# Reading an interface: a minibinder on a thioesterase family protein

Our target is a thioesterase family protein from Actinomycetes, and our binder is a 63-residue minibinder. Structures and binding outcomes alike are computed by a model, not measured, so whether any of these designs really binds is unknown.

Target sequence: MRIIEEARHTFLGHPVTPHAPGGLLDLVPSHIQHLVRRQDIEYRDELWYQAEPFLVDVWVSAVGTTSFRLGSAIRTSADAEPAVTAEAVIVLVDLETGKPWPIPCEIGGQFTGSVIPQ

Starting design: GILVIVVRYTAKKLEPGFDFDENEDKGVREIVFPDGDRIRTEVRKDKDGDYNAYIYIYRRLNQ

Co-folded model of the target and the binder:
């Protein structure tokens, strides 16, 4: 699903998506890279072309030791139930060591965020 | 037709090059690509000091 992938990359911020204003990976050192370990997508309803914007929310659903989970949802309008939901498991890798990077507590605490209120 | 997608998320930090007006608590950027695709980014600071990002992606669909 390209919409979900694009939204996830935008949420990860400028290091991943040059047009992004900033995001989650702007909080970590530049030698830390991300890797998508798993993605689950649930199609609850069909998405048909529409002139109105699709709304895509992205948020952190969980923070692990070297990983975190991103939730996302596509709605056809602000008051609609999500037509598509997804969850991705992202692992942070330290390119200087080649090993998973343990997320410092102070940084992991900043990963948590809310879905923007409707 | 044109597909419009609005990506919405909260960020704790903006990339250093993003132009944010602290007096208006707002930042706006727009990129128009040679093929006519367009991305408009709007950021506003919320009451908690977090940045709410709204990225409007306008994509031409294949005809």
């Amino acid at each position: 699903m390209r919409i979900i992938e694009e939204a996830r990359h935008t949420f990860l911020g400028h290091p991943v998506t040059p047009h992004a204003p900033g995001g989650l990976l702007d909080l970590v050192p530049s030698h830390i890279q991300h890797l998508v370990r798993r993605q689950d997508i649930e199609y609850r309803d069909e998405l048909w072309y529409q002139a109105e914007p699709f709304l895509v929310d992205v948020w952190v659903s969980a923070v692990g030791t070297t990983s975190f989970r991103l939730g996302s949802a596509i709605r056809t309008s602000a008051d609609a139930e999500p037509a598509v939901t997804a969850e991705a498991v992202i692992v942070l890798v330290d390119l200087e060591t080649g090993k998973p990077w343990p997320i410092p507590c102070e940084i992991g605490g900043q990963f948590t965020g809310s879905v923007i209120p409707q | 037709g044109i597909l419009v997608i609005v990506v919405r998320y909260t960020a704790k930090k903006l990339e250093p090059g993003f132009d944010f007006d602290e007096n208006e608590d707002k930042g706006v950027r727009e990129i128009v690509f040679p093929d006519g695709d367009r991305i408009r980014t709007e950021v506003r600071k919320d009451k908690d000091g977090d940045y709410n990002a709204y990225i409007y992606i306008y994509r031409r669909l294949n005809q």

How does the starting design sit? Its first strand does much of the work. Val4, Val6 and Arg8 of the binder pair backbone to backbone with the target strand running from Phe54 to Val58, while Arg8 also forms a salt bridge with the target's Asp57. Binder Tyr9 reaches the target's Thr10, Phe11 and Gly22. The loop that follows places Leu14, Glu15 and Phe18 against target Pro21, with Lys13 near target Asp26. Farther along, binder Ile31 and Ile39 meet target His19, and binder Arg59 forms a salt bridge with target Glu6.

Each trial below changes the running best, which at first is this starting design.

## 1. F18M

Problem: Phe18 lies in the loop after the binder's first strand. Does the F18M variant represent a predicted improvement in binding to the target?

Solution: No, a large predicted regression; the running best stands. Phe18 rests against target Pro21, and with Met18 the model finds no placement it trusts. Methionine is still hydrophobic but has no aromatic ring, so the ring probably matters beside this proline.

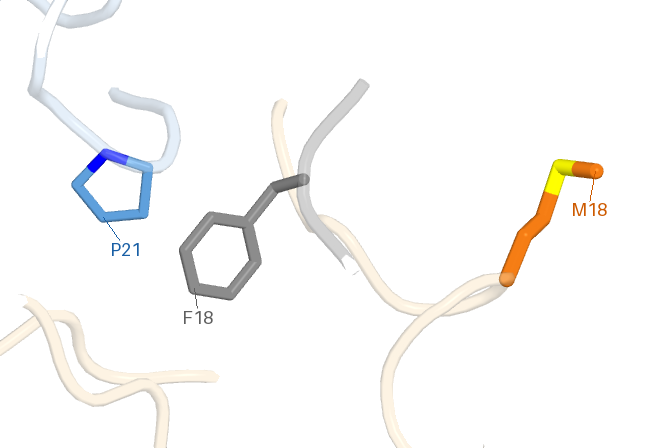
F18M, with the old side chain in gray, the new one in orange and the target's Pro21 in blue, the variant laid onto the earlier design's pose. Throughout, dashed lines are the polar contacts of just the one model drawn; the description keeps to bonds found in a majority of the models.

## 2. I5Q, V7I and F18A

Problem: Two substitutions fall in the first strand and one in the loop. What do I5Q, V7I and F18A together do to predicted binding?

Solution: They weaken it greatly, by prediction, and none is kept. Before the change, Ile5 touches target Ile3, Val7 touches Ala7 and Thr10, and Phe18 covers Pro21. Afterwards the binder has no dependable pose. Putting polar glutamine beside an isoleucine and shrinking Phe18 to alanine both plausibly cost hydrophobic contact, but the trial cannot divide the blame.

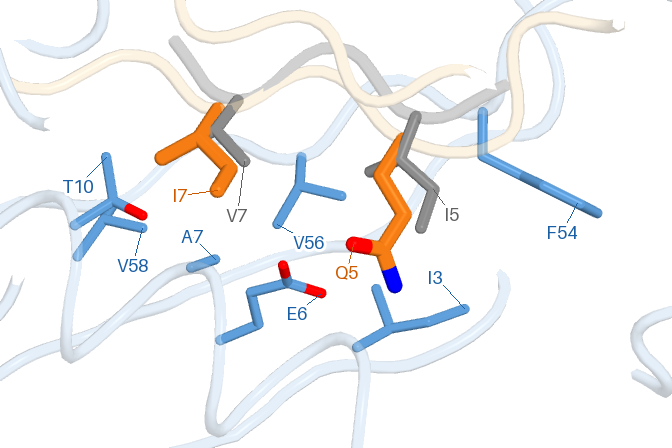
V7I and I5Q, the variant laid onto the earlier design's pose, with target residues Ile3, Glu6, Ala7, Thr10, Phe54, Val56 and Val58.

## 3. N52V

Problem: Asn52 sits in the fourth strand. In the computational model, does N52V tighten or loosen the complex with the target?

Solution: It loosens the modelled complex severely, so Asn52 stays. Neither asparagine nor valine holds a steady target contact here. The changes appear elsewhere: binder Tyr9 loses its touch on target Thr10 and its hydrogen bond to that residue's backbone, and Leu14 leaves Pro21. Binder Lys12 and Arg29 pick up Gly113 and His19, and binder Thr10 bonds to the backbone of Val115. Why a substitution at position 52 should cause this, the contacts do not say.

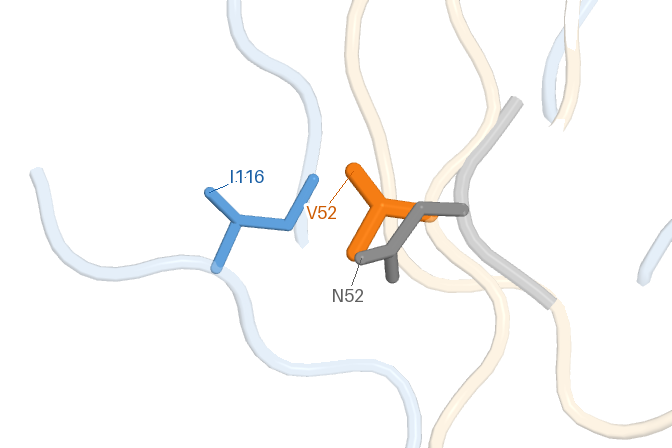
N52V, with the target's Ile116.

## 4. Y9S, A11L and K13Y

Problem: Here we alter the end of the first strand and the loop beyond it. Is predicted binding to the target diminished in the Y9S, A11L, K13Y variant?

Solution: Yes, it is much diminished in the prediction, and the running best is unchanged. The original Tyr9 lies against target Thr10 and Phe11 and hydrogen-bonds to the backbone of Thr10 and Gly22. Ala11 lightly meets Gly22 and Gly23, and Lys13 bonds to the backbone of Asp26. The triple variant has no reliable pose. Serine lacks tyrosine's ring, a likely loss, though the other two substitutions may contribute.

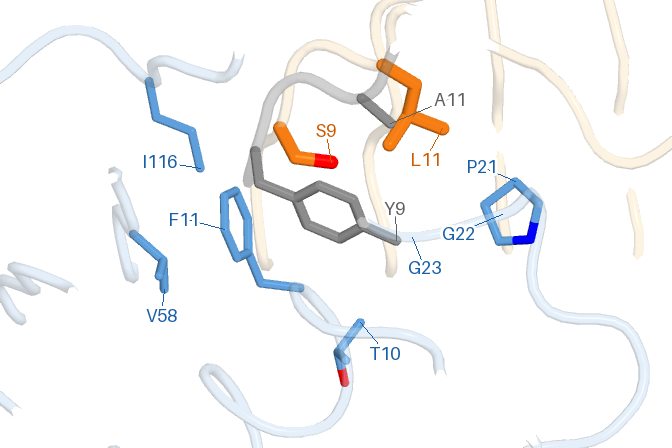
Y9S and A11L, with target residues Thr10, Phe11, Pro21, Gly22, Gly23, Val58 and Ile116.

## 5. G1A, V7I and Y54F

Problem: One substitution is at the binder's first residue, one in strand one and one in strand four. Report the expected binding outcome of G1A, V7I and Y54F relative to the running best.

Solution: Likely improved relative to the reference, so all three are carried forward. Ala1 settles against target Tyr49, which Gly1 only grazes. Ile7 keeps the contact with Ala7 but not the one with Thr10. Phe54 gains target Ile116, where Tyr54 has no steady partner. The added hydrophobic surface may help, although the trial doesn't show which substitution matters most. There are losses too, including Tyr9's hydrogen bond to the backbone of target Thr10.

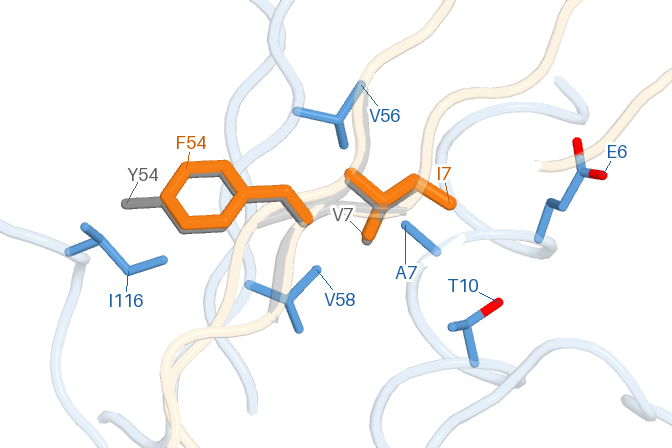
V7I and Y54F, with target residues Glu6, Ala7, Thr10, Val56, Val58 and Ile116.

## 6. V4L, R8K and L14Y

Problem: Two strand-one positions and one loop position change. Does the V4L, R8K, L14Y variant represent a predicted improvement in binding?

Solution: No, a large predicted regression, and nothing is adopted. Val4 touches target Pro53 and pairs with the backbone of Phe54. Arg8 bridges to Asp57, lies along Leu55 and pairs with Val56 and Val58. Leu14 covers Pro21. The new trio yields no trustworthy pose. Lysine keeps arginine's positive charge, so charge alone cannot account for the result, and the contacts do not single out a culprit.

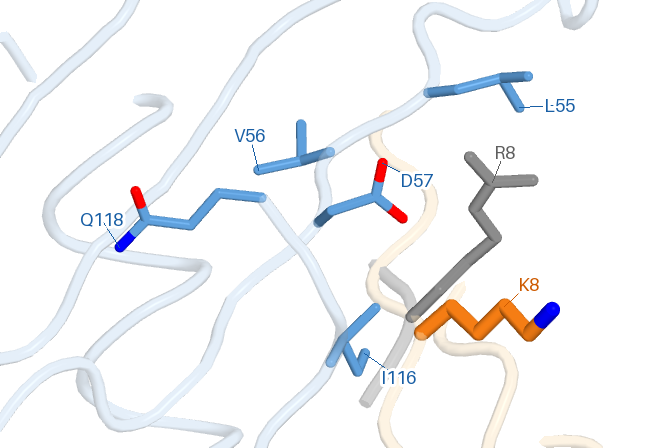
R8K, with target residues Leu55, Val56, Asp57, Ile116 and Gln118.

## 7. I31T

Problem: Ile31 belongs to the second strand. What does I31T do to predicted binding?

Solution: It strengthens predicted binding, and Thr31 joins the running best. The isoleucine touches target Pro18 and His19; the threonine keeps only a light contact with His19. So the gain does not come from more contact at this position. Elsewhere, binder Tyr9 regains its hydrogen bond to the backbone of Thr10 and Glu15 regains His14, while Arg29 and Thr41 lose bonds to the backbone of Pro18 and His19. Perhaps the smaller, more polar side chain simply suits this spot better.

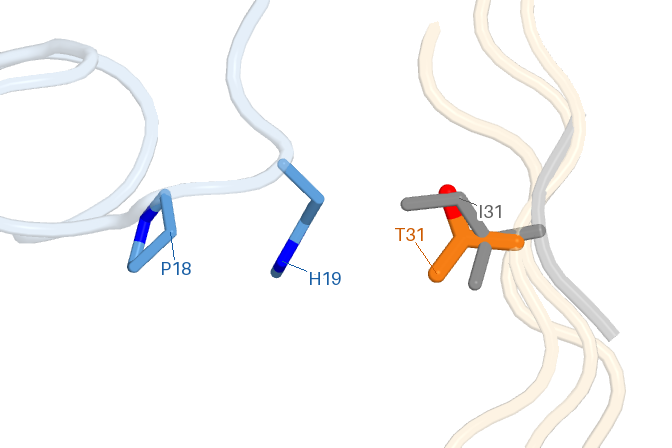
I31T, with the target's Pro18 and His19.

## 8. K13E

Problem: Lys13 is in the loop after strand one. In the computational model, does K13E tighten or loosen the complex?

Solution: It loosens the modelled complex severely, and Lys13 is kept. The lysine lies against target Asp26, whereas Glu13 has no steady target contact. Swapping a positive charge for a negative one beside an aspartate probably replaces attraction with repulsion. Nearby, binder Lys12 loses Leu27, Leu14 loses Pro21, and Tyr9 loses its hydrogen bond to the backbone of Thr10.

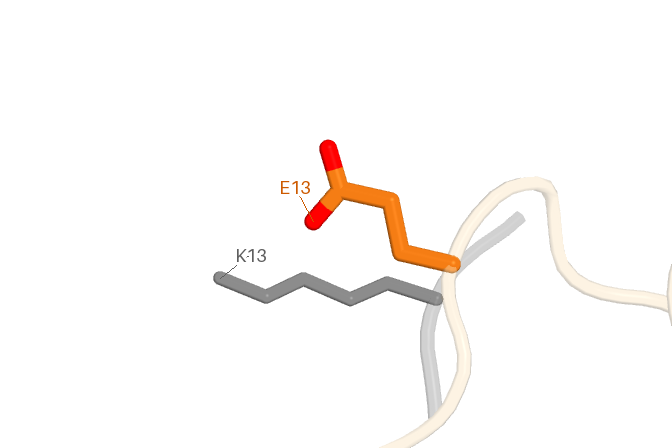
K13E, the old binder laid onto the new pose, with no target residue close enough to be drawn.

## 9. V6I, R8V and I39L

Problem: Two substitutions are in strand one and one is in strand three. Is predicted binding diminished in the V6I, R8V, I39L variant?

Solution: Yes, it is predicted to be much diminished, and the running best stays. Val6 touches target Pro53 and Leu55 while pairing with the backbone of Phe54 and Val56. Arg8 holds Asp57, and Ile39 meets His19. With all three changed, the model commits to no pose. Valine cannot form arginine's salt bridge, a plausible part of the loss, but the other two changes are not cleared.

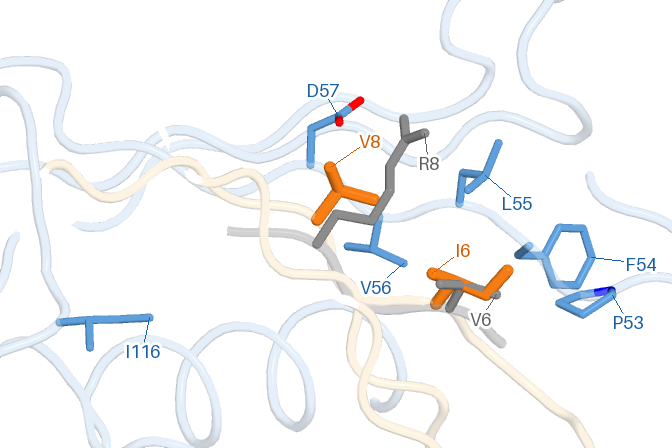
R8V and V6I, with target residues Pro53, Phe54, Leu55, Val56, Asp57 and Ile116.

## 10. L3M

Problem: Leu3 sits near the start of strand one. Report the expected binding outcome of L3M relative to the running best.

Solution: Likely comparable to the reference, so Leu3 is retained. Leucine and methionine both rest against target Phe54. They are hydrophobic side chains of similar size, which probably explains why the model hardly distinguishes them.

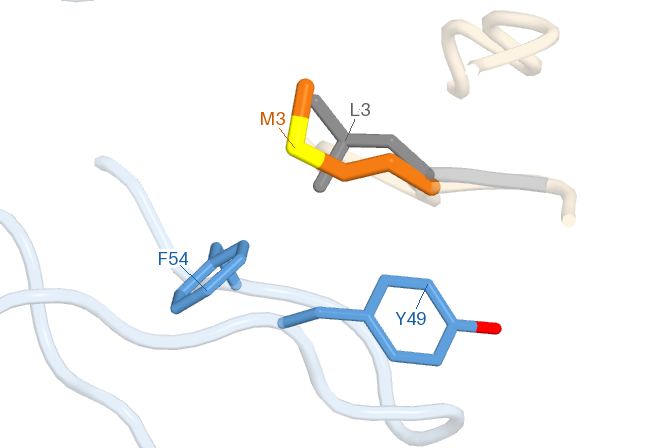
L3M, with the target's Tyr49 and Phe54.

## 11. I2N, V4I and V6I

Problem: Three alternate residues of strand one change at once. Does the I2N, V4I, V6I variant represent a predicted improvement in binding?

Solution: No, a large predicted regression, and none is kept. Ile2's backbone hydrogen bond to target Tyr49 disappears with Asn2. Ile4 keeps its backbone pairing with Phe54 but loses Pro53, while Ile6 preserves all of Val6's listed contacts. Neighbors shift as well: Ala1 leaves Tyr49, and Leu3 trades Phe54 for Pro53. The start of the strand appears disturbed, but the substitutions cannot be separated.

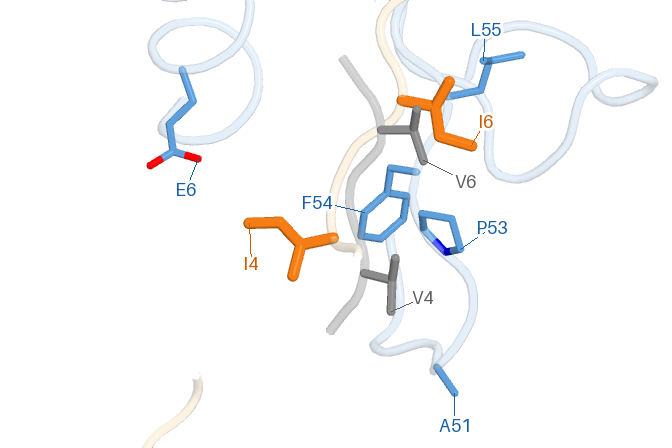
V6I and V4I, with target residues Glu6, Ala51, Pro53, Phe54 and Leu55.

## 12. Y9F, L14M and E15P

Problem: One change ends strand one and two fall in the loop. What do Y9F, L14M and E15P do to predicted binding?

Solution: They weaken it greatly, by prediction, and the running best holds. Tyr9 hydrogen-bonds to the backbone of target Thr10 and Gly22, Leu14 covers Pro21, and Glu15 touches His14, Pro21 and Gly22 while pairing with Pro21's backbone. No reliable pose survives. Phenylalanine keeps the ring but not the hydroxyl, so it cannot make tyrosine's side-chain hydrogen bonds, a likely cost. Proline at 15 may also hurt.

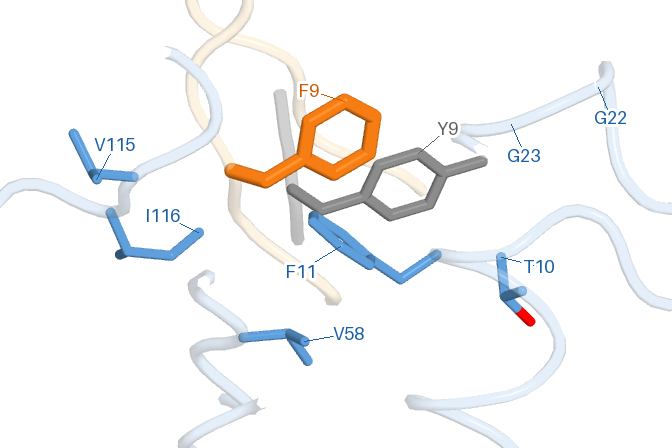
Y9F, with target residues Thr10, Phe11, Gly22, Gly23, Val58, Val115 and Ile116.

## 13. L3F, R8M and V43L

Problem: We return to strand one twice and visit strand three once. In the computational model, do L3F, R8M and V43L tighten or loosen the complex?

Solution: They loosen the modelled complex severely, and all three are set aside. Leu3 meets target Phe54, Arg8 forms its salt bridge with Asp57, and Val43 touches Pro21. The variant has no settled pose. Uncharged methionine cannot replace that salt bridge, which may account for part of the loss.

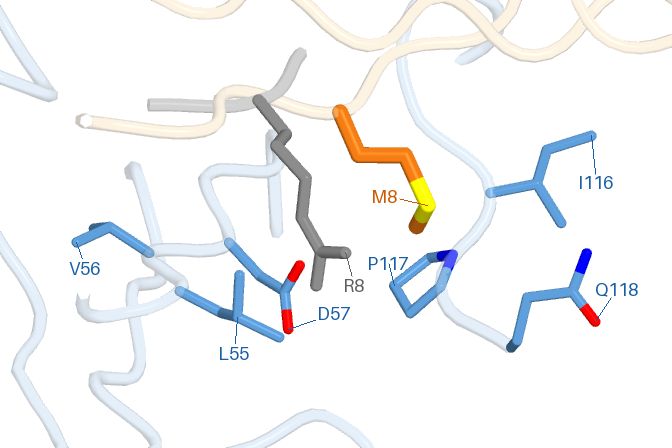
R8M, with target residues Leu55, Val56, Asp57, Ile116, Pro117 and Gln118.

## 14. I7V

Problem: Now position 7 of strand one is tested alone. Is predicted binding diminished in the I7V variant?

Solution: Yes, it is much diminished in the prediction, and Ile7 stays. Both side chains touch target Ala7, so the direct contact looks much the same. Elsewhere Lys12 loses Leu27, Glu15 loses His14 and Phe33 loses His19, even as Phe54 and Asn52 gain Ile116. Valine is smaller, and the lost bulk may matter, but the contacts do not fully explain so large a drop.

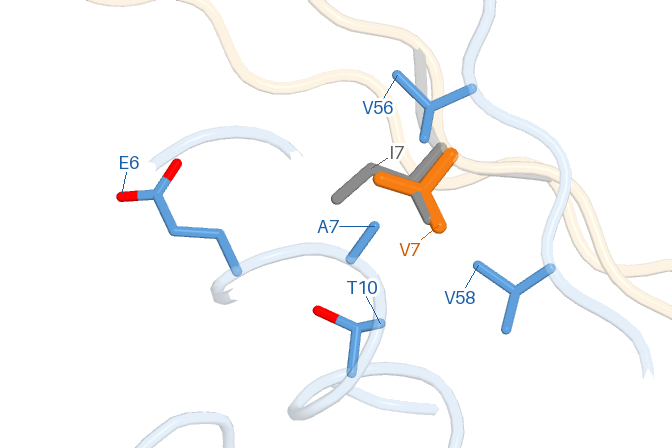
I7V, with target residues Glu6, Ala7, Thr10, Val56 and Val58.

## 15. L14N

Problem: Leu14, in the loop, is also tested alone. Report the expected binding outcome of L14N relative to the running best.

Solution: Likely impaired relative to the reference, and by a wide margin; Leu14 remains. Leucine rests against target Pro21, while the asparagine variant has no dependable pose. A polar side chain is probably a poor substitute for a hydrophobic one against proline.

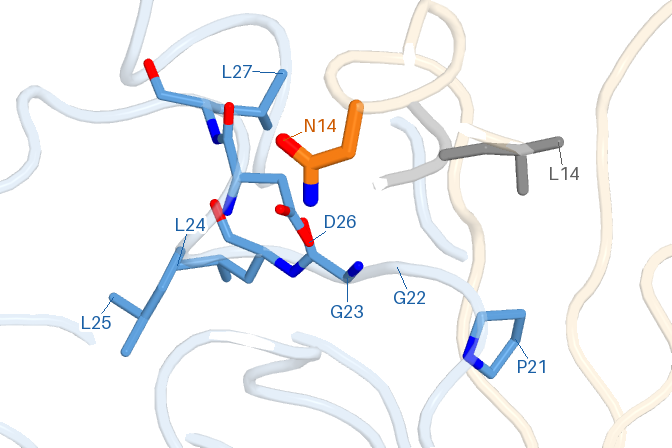
L14N, the variant laid onto the earlier design's pose, with target residues Pro21, Gly22, Gly23, Leu24, Leu25, Asp26 and Leu27.

## 16. I7V, Y9L and F33T

Problem: Two strand-one substitutions join one in strand two. Does the I7V, Y9L, F33T variant represent a predicted improvement in binding?

Solution: No, a large predicted regression, and the running best is unchanged. Val7 still touches target Ala7, and Leu9 still touches Thr10 and Phe11, but Tyr9's hydrogen bonds to the backbone of Thr10 and Gly22 are gone. Thr33 only brushes His19, which Phe33 covers. Leucine cannot make tyrosine's side-chain hydrogen bonds, a likely contributor alongside the valine already seen to do poorly alone.

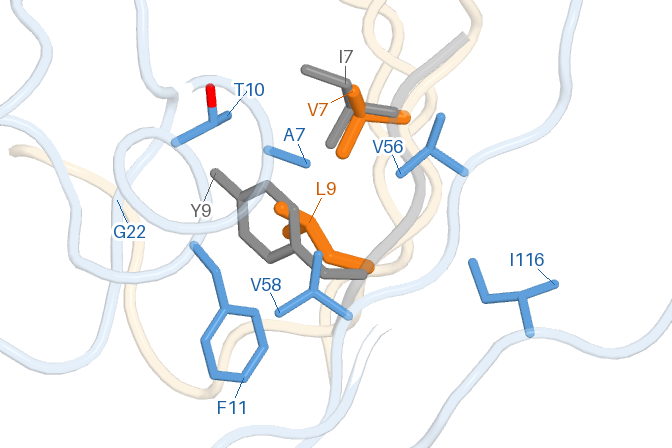
Y9L and I7V, with target residues Ala7, Thr10, Phe11, Gly22, Val56, Val58 and Ile116.

## The final design

The overall best is the variant from trial 7, which carries G1A, V7I, I31T and Y54F and is predicted to bind better than the starting design.

Final design: AILVIVIRYTAKKLEPGFDFDENEDKGVRETVFPDGDRIRTEVRKDKDGDYNAFIYIYRRLNQ

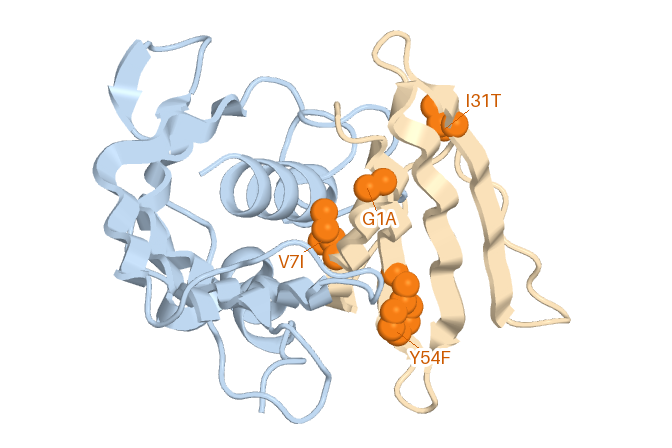
The whole final complex, with the target in pale blue, the binder in pale orange and the side chains that differ from the start as orange spheres.

## What this target wants from a binder

The predictions favor a first strand that pairs with the target's Phe54 to Val58 strand. At position 3, leucine or methionine serves equally well against Phe54. At position 7, isoleucine is clearly preferred to valine. Keeping Val4, Val6 and Arg8 is the cautious choice: their replacements fail only in groups, so no single one is proven harmful, though Arg8's salt bridge with Asp57 is a sensible feature to preserve. Tyr9 deserves similar care, since serine, phenylalanine and leucine all appear in losing groups, and none can supply both its ring and its hydroxyl.

In the loop, the predictions favor an aromatic Phe18 and a hydrophobic Leu14 against Pro21, and a positive Lys13 near Asp26. Avoid methionine at 18, asparagine at 14 and glutamate at 13, each of which does badly alone.

Near His19, threonine at 31 is favored over isoleucine, so more hydrophobic contact is not always better. Asn52 is best left alone, even though it touches nothing steadily and its importance remains unexplained. Ala1 and Phe54 arrive in a winning group, so their separate value is still an open question.